Mutating a minibinder against a bacterial DNA methyltransferase

The target is a bacterial site-specific DNA methyltransferase that acts on adenine, and the sequence used here may be a single domain of it. Its binding site spans helices, loops and some strand, with hydrophobic side chains lying among polar and charged ones.

Target sequence: MADIYYRPDKFTQDMVAQMQGNIKTDRSPEDLLFQVLLDWGVDLTLPVGRETIKGNEVFFVDGNALAACFAKNGEVTEDFCKELAKREPLRIVFRDAGFKDDSVKINIQQIFKLMSPHTEVKTI

Starting binder, 70 residues: NSFSREDLKAFLKAVRKKYGKYFALFLERILEKDPDEARKIARKKARRFPKYAEAFELLIRALDAADDDQ

Predicted starting complex, target first:
């Protein structure tokens, strides 16, 4: 049984609390993947895999050809990226919000230069 | 039984409102394939993207209705 005793002003306050932070800029990982595939002209018939690596969800499109990790809140770490680099993707995409700071972002780019130099690293 | 141009526009407008523009565009690209291929892709993607399965199933049903007109 569903009751609707919830007042609109209290509902709005709960919505704001639930939406705190980046609600206007937050998009689901799937929505970001669709954007990447469309913007980059990737064949949409290609198979999409999903894995959890070091606690982060990663999409793999056409095997390891494209890897996409839309983690945020600084969750893209050096140890995580060392695992991704072992997969030797042709392209990998991250969110800028996934890096704790610019120092981490630079270190991660160096990890790919050393471990998978052919990998094109992109940030959205 | 046919999936008219106006029916397609209404469907894609609803998809865009509920799921966003990129998913609506994704469905448009699937619909550019022949109906058998579009159906096959929609089934595979529905399994990989369960959040969007309702939209993929509606697309499949629309394609099935168009085939029954043959």
């Amino acid at each position: 049984m569903a009751d609707i005793y919830y007042r609109p002003d209290k509902f709005t306050q709960d919505m704001v609390a639930q939406m705190q932070g980046n609600i206007k800029t937050d998009r689901s990982p799937e929505d970001l993947l669709f954007q990447v595939l469309l913007d980059w002209g990737v064949d949409l018939t290609l198979p999409v895999g999903r894995e959890t690596i070091k606690g982060n969800e990663v999409f793999f499109v056409d095997g390891n050809a494209l890897a996409a990790c839309f983690a945020k809140n600084g969750e893209v770490t050096e140890d995580f990226c060392k695992e991704l680099a072992k997969r030797e993707p042709l392209r990998i995409v991250f969110r800028d919000a996934g890096f704790k700071d610019d120092s981490v972002k630079i270190n991660i780019q160096q990890i790919f230069k050393l471990m998978s130099p052919h990998t094109e690293v992109k940030t959205i | 039984n046919s999936f008219s141009r106006e029916d397609l526009k209404a469907f894609l407008k609803a998809v865009r409102k509920k799921y966003g523009k990129y998913f609506a565009l994704f469905l448009e690209r699937i619909l550019e394939k022949d109906p058998d291929e579009a159906r096959k892709i929609a089934r595979k993607k529905a399994r990989r993207f369960p959040k969007y399965a309702e939209a993929f199933e509606l697309l499949i049903r629309a394609l099935d209705a168009a085939d029954d007109d043959q």

All structures and effects on binding described here are predicted by computation, and none has been measured. Each variant is made from the best design so far, called the parent sequence, and is compared with it.

Variant 1 changes binder tyrosine 22 to methionine in helix 2 and phenylalanine 49 to methionine in a loop. The result is a large predicted loss. In the parent sequence, Tyr22 lies against target Arg27, Phe34, Gln35 and Leu38, while Phe49 meets target Glu30, Leu33, Phe34 and Val48. The variant cannot be placed reliably on the target. Flexible methionines may be poor substitutes for two rings around target Phe34, but the loss cannot be assigned to either mutation alone. Neither is kept.

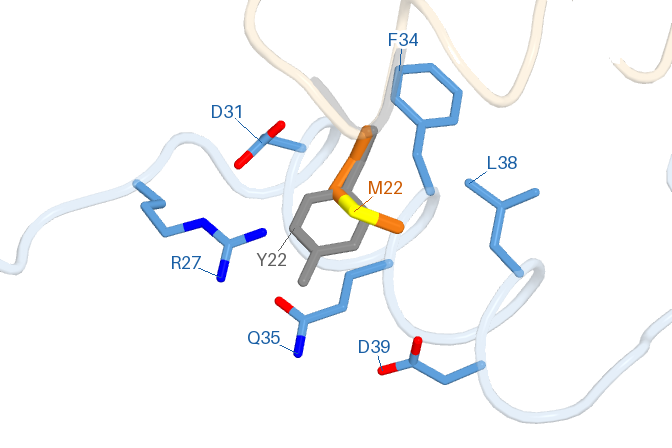
Binder tyrosine 22 (gray) to methionine (orange), overlaid on the parent pose, with target residues including Arg27, Phe34, Gln35 and Leu38 in blue. Each close-up shows one of several predicted models, with close polar atoms joined by dashes; the description keeps to bonds found in a majority of the models.

Variant 2, phenylalanine 26 to tyrosine in binder helix 2, gives a predicted loss. Both rings rest on target Phe34 and Leu44, and the tyrosine adds a hydrogen bond to the Leu44 backbone. One possible reading is that this bond does not repay the cost of taking a hydroxyl out of water and into a hydrophobic patch. The binder keeps Phe26.

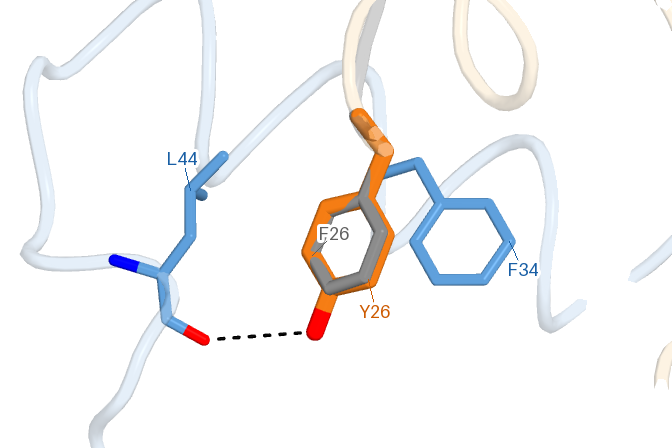
Binder phenylalanine 26 to tyrosine, beside target Phe34 and Leu44.

Variant 3 takes phenylalanine 23 to valine, also in binder helix 2, and the predicted loss is large. The original ring contacts target Phe34, whereas the variant has no dependable bound arrangement. Valine is shorter, and its branching near the backbone suits helices poorly, so it may compromise both the contact and the binder's fold. Phenylalanine stays.

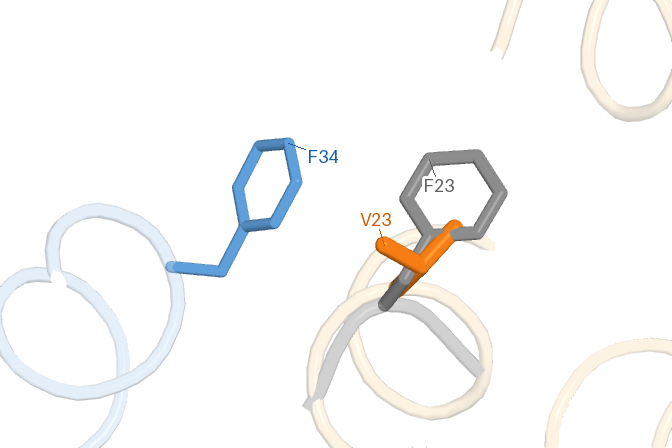
Binder phenylalanine 23 to valine, overlaid on the parent pose near target Phe34.

Variant 4 mutates binder tyrosine 22 to histidine, with essentially no predicted change. Histidine retains the contacts with target Phe34 and Gln35, gives up those with Arg27 and Leu38, and lies against target Asp31, forming a hydrogen bond to it. The smaller, polar ring appears to make an even trade at this partly polar surface. The parent sequence is unchanged.

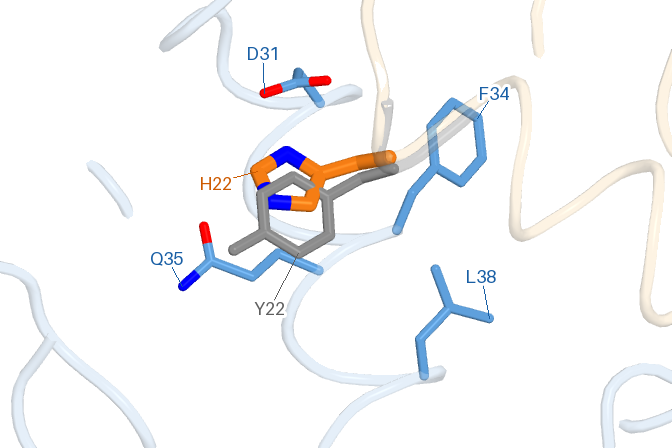
Binder tyrosine 22 to histidine, with target Asp31, Phe34, Gln35 and Leu38.

Variant 5 combines leucine 25 to tyrosine with phenylalanine 26 to tyrosine in binder helix 2. A predicted loss follows. Leu25 only grazes target Leu38, and Tyr25 makes fuller contact with it. Binder Tyr26 again sits on target Phe34 and Leu44 and bonds to the Leu44 backbone. Since Tyr26 is unfavorable alone, it may account for this result too, and the added packing at position 25 does not rescue it. Both are dropped.

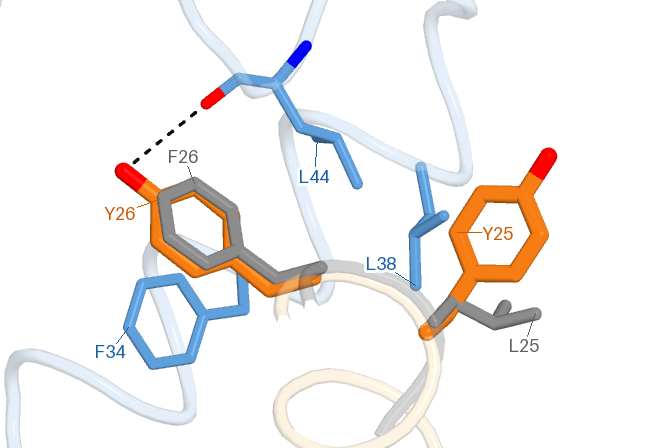
Binder leucine 25 to tyrosine and phenylalanine 26 to tyrosine, with target Phe34, Leu38 and Leu44.

Variant 6 pairs binder phenylalanine 26 to tryptophan with lysine 33 to leucine, and it comes out as a predicted loss. Lys33, in a loop, has no consistent target contact to lose, while Phe26 lies on target Phe34 and Leu44. The variant's placement is too uncertain to assign contacts. Tryptophan may be too bulky for this spot, although the leucine could also contribute. Neither carries forward.

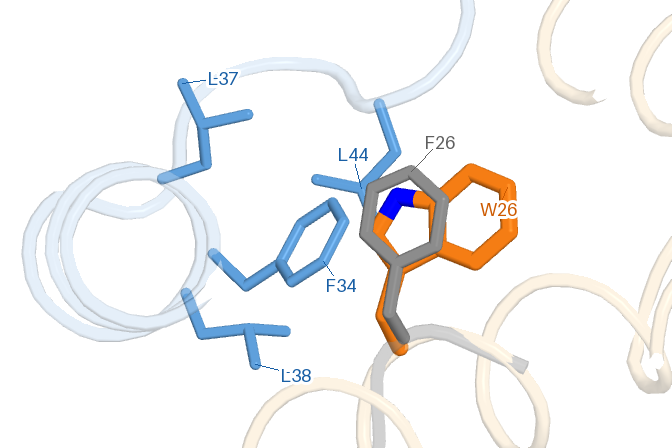
Binder phenylalanine 26 to tryptophan, overlaid on the parent pose with target Phe34, Leu37, Leu38 and Leu44.

Variant 7 changes isoleucine 41 to histidine and lysine 45 to isoleucine in binder helix 3, for a large predicted loss. In the parent sequence, Ile41 rests against target Thr45, and Lys45 hydrogen bonds to the backbone of target Leu44 and Leu46. No reliable complex emerges for the variant. An isoleucine side chain cannot make those bonds, and histidine puts a polar ring at a packing position, so either could disturb the fit along this target loop. The pair is discarded.

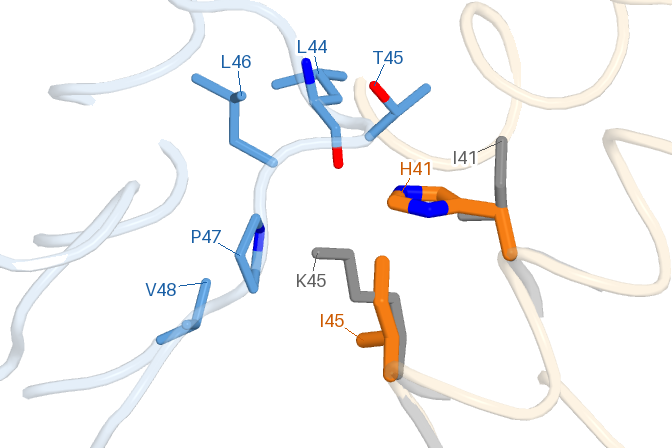
Binder isoleucine 41 to histidine and lysine 45 to isoleucine, overlaid on the parent pose along target Leu44 through Val48.

Variant 8 changes binder lysine 45 to glutamine and leaves the prediction about level. Glutamine keeps the hydrogen bond to the backbone of target Leu44. The bond to target Leu46 is now made by binder Arg48. This suggests that a neutral hydrogen bond donor can serve here in place of a charged one, at least with help from a neighbor. Lysine remains in the parent sequence.

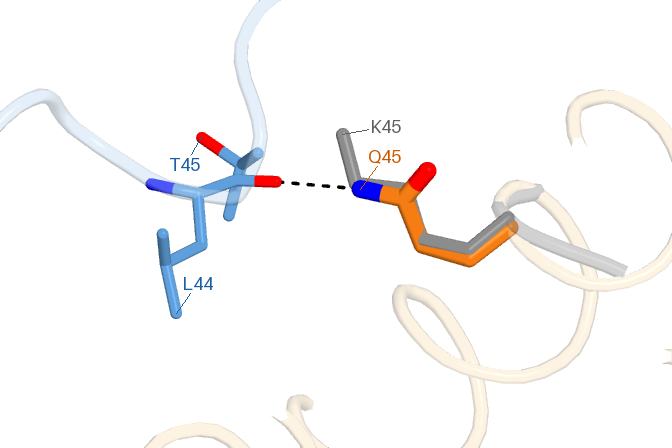
Binder lysine 45 to glutamine, beside target Leu44 and Thr45.

Variant 9, arginine 48 to threonine in binder helix 3, brings a large predicted gain. Arginine hydrogen bonds to the backbone of target Val48 and, through its own backbone, to target Arg50. Threonine preserves both bonds and also nestles against both residues. A short side chain with a hydroxyl and a methyl group plausibly fits this target strand more closely, and removing a positive charge near target Arg50 may help as well. This variant becomes the parent sequence.

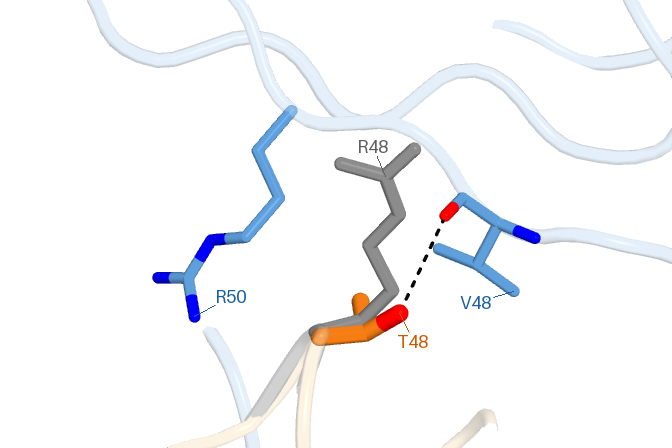
Binder arginine 48 to threonine, with target Val48 and Arg50.

Variant 10 switches glutamate 54 to lysine in binder helix 4, and the predicted effect is neutral. Glutamate lies against target Met19, whereas lysine forms a hydrogen bond to target Gln18. Both partners are uncharged, which may be why reversing the charge matters so little. Glutamate is retained.

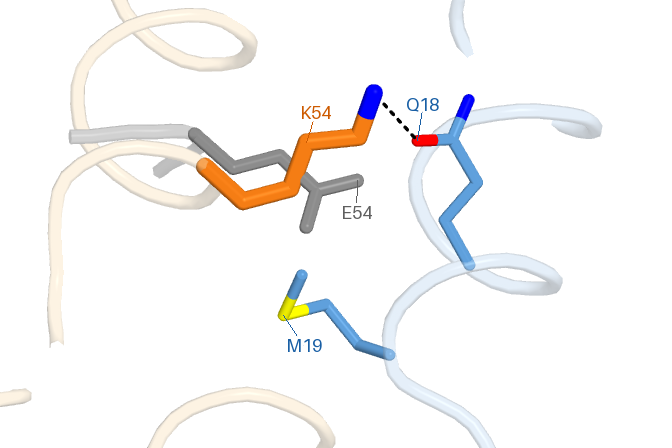
Binder glutamate 54 to lysine, near target Gln18 and Met19.

Variant 11 mutates binder leucine 25 to arginine, giving a predicted gain. Where leucine only brushes target Leu38, arginine settles against it, and the binder shifts on the target. Arginine offers a long hydrocarbon stem for packing and a positive tip that may suit nearby target Asp39. Because the whole pose moves, the benefit may extend beyond this one contact. Arg25 joins Thr48 in the parent sequence.

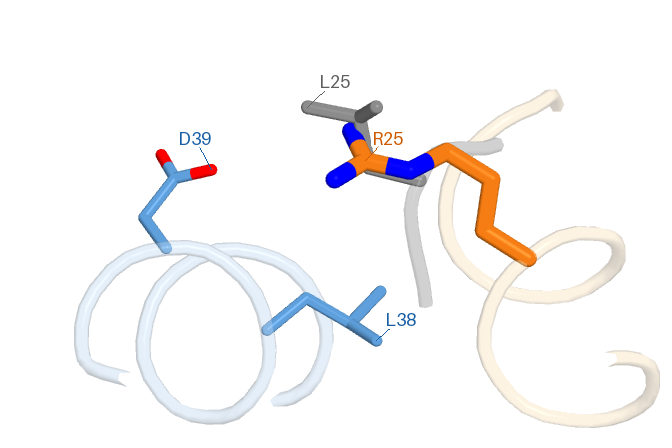
Binder leucine 25 to arginine, with target Leu38 and Asp39.

Variant 12 combines binder lysine 33 to tyrosine, in the loop after helix 2, with lysine 44 to arginine in helix 3. Together they yield a predicted gain. Lys33 makes only marginal contact with target Thr45. Tyr33 covers target Leu44 and Thr45 and hydrogen bonds to target Asp43 and the Leu44 backbone. Binder position 44 goes from no consistent contact to a glancing one with target Thr45.

Elsewhere, binder Arg25 gains a salt bridge to target Asp39, binder Arg29 reaches target Leu38, and binder Tyr22 exchanges target Phe34 for Asp31. The new tyrosine, with a ring for packing and a hydroxyl for bonding, looks the likelier contributor, but neither mutation is tested alone. Both are carried forward.

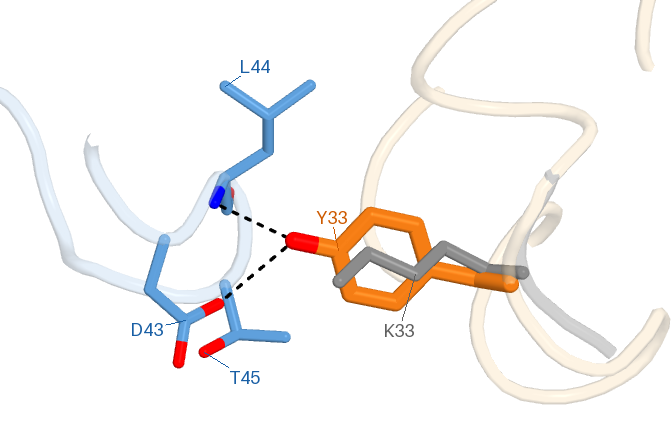
Binder lysine 33 to tyrosine, with target Asp43, Leu44 and Thr45.

Variant 13 changes proline 50 to aspartate and arginine 61 to tryptophan in binder helix 4, with no clear predicted gain or loss. Pro50 only skims target Arg50, and Arg61 has similarly faint contact with target Phe11, Asp14 and Gln18. Neither replacement engages the target consistently, which suggests that both positions are peripheral. The hydrogen bond from binder Thr48 to the target Val48 backbone, absent in the current parent sequence, reappears. The mutations are not adopted.

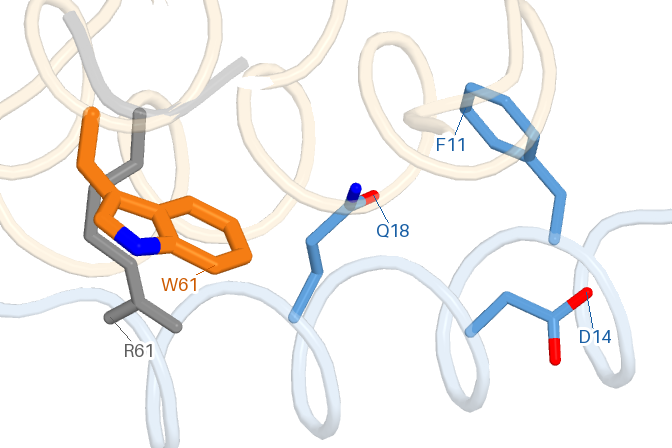
Binder arginine 61 to tryptophan, with target Phe11, Asp14 and Gln18.

Variant 14 shortens glutamate 37 to aspartate in binder helix 3, and the prediction hardly moves. The glutamate's contact with target Thr45 disappears, as does the packing of binder Arg25 against target Leu38. The contacts do not explain why this costs so little. The parent sequence stands.

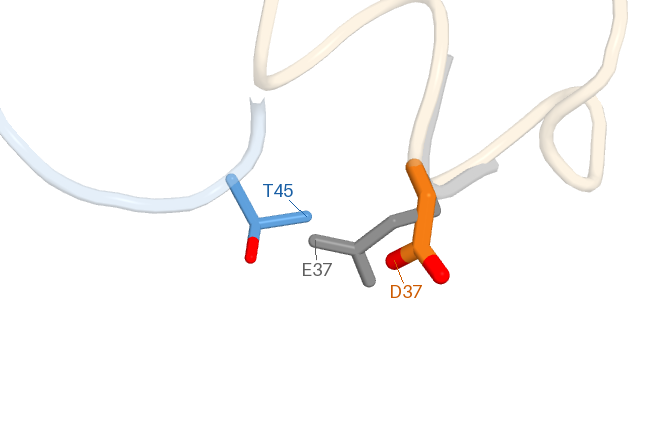
Binder glutamate 37 to aspartate, near target Thr45.

Variant 15 takes binder glutamate 37 to asparagine and, in helix 4, tyrosine 52 to tryptophan. The outcome is a predicted loss. Asn37 has only a trace of the glutamate's contact with target Thr45, while Trp52 meets target Glu30 and Phe34 just as tyrosine does. Binder Tyr22 also loses touch with target Asp31. Since position 37 tolerates shortening to aspartate, the larger ring at 52 is the more likely cause, though it is not isolated. Neither mutation is kept.

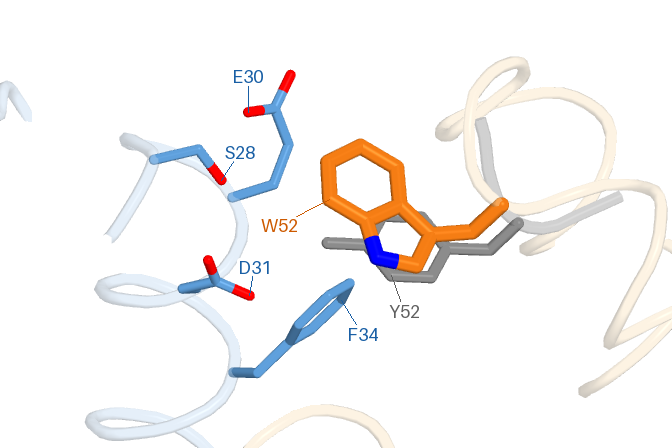
Binder tyrosine 52 to tryptophan, with target Ser28, Glu30, Asp31 and Phe34.

Variant 16, binder tyrosine 22 to glutamine, is predicted to bind about as well as the parent sequence. Glutamine keeps the contacts with target Asp31 and Gln35 but not Arg27, and binder Thr48 regains its bond to the target Val48 backbone. As with histidine, a polar side chain seems sufficient here, and in this background it need not be aromatic. Tyrosine stays.

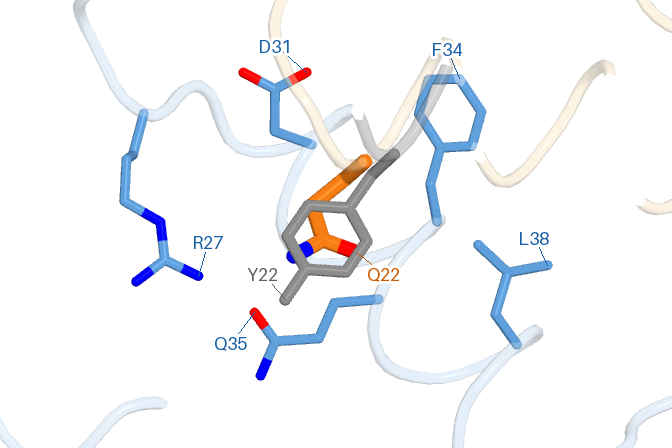
Binder tyrosine 22 to glutamine, with target Arg27, Asp31, Phe34, Gln35 and Leu38.

The best design overall is variant 12, which carries arginine 48 to threonine, leucine 25 to arginine, lysine 33 to tyrosine and lysine 44 to arginine. It shows a large predicted gain over the starting binder, and its interface is modelled with confidence.

Final binder: NSFSREDLKAFLKAVRKKYGKYFARFLERILEYDPDEARKIARRKARTFPKYAEAFELLIRALDAADDDQ

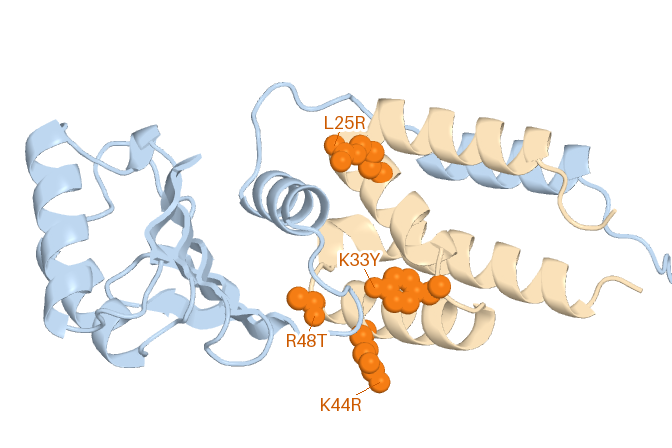
The final complex, with the target in pale blue, the binder in pale orange and side chains that differ from the start as orange spheres.

For this target, the predictions favor an aromatic cluster of binder Phe23, Phe26, Phe49 and Tyr52 around target Phe34, with Phe26 also reaching target Leu44. They favor a compact threonine at binder position 48 against target Val48 and Arg50, and arginine at binder position 25 beside target Leu38 and Asp39. Along the target loop from Asp43 to Leu46, the preferred binder has Tyr33, introduced together with Arg44, as well as Ile41 for packing and a hydrogen bond donor such as lysine or glutamine at 45. Binder helices 1 and 4 also cover target Phe11, Met15 and Met19, largely through hydrophobic residues that these variants leave untested.

Binder positions 22, 37 and 54 accept some polar substitutions with little predicted effect. The predictions argue against shrinking binder Phe23 to valine or adding a hydroxyl to Phe26, even though that hydroxyl makes a hydrogen bond. On the weaker evidence of paired mutations, they also disfavor tryptophan at binder position 26 or 52, methionines at 22 and 49 together, and histidine at 41 combined with isoleucine at 45.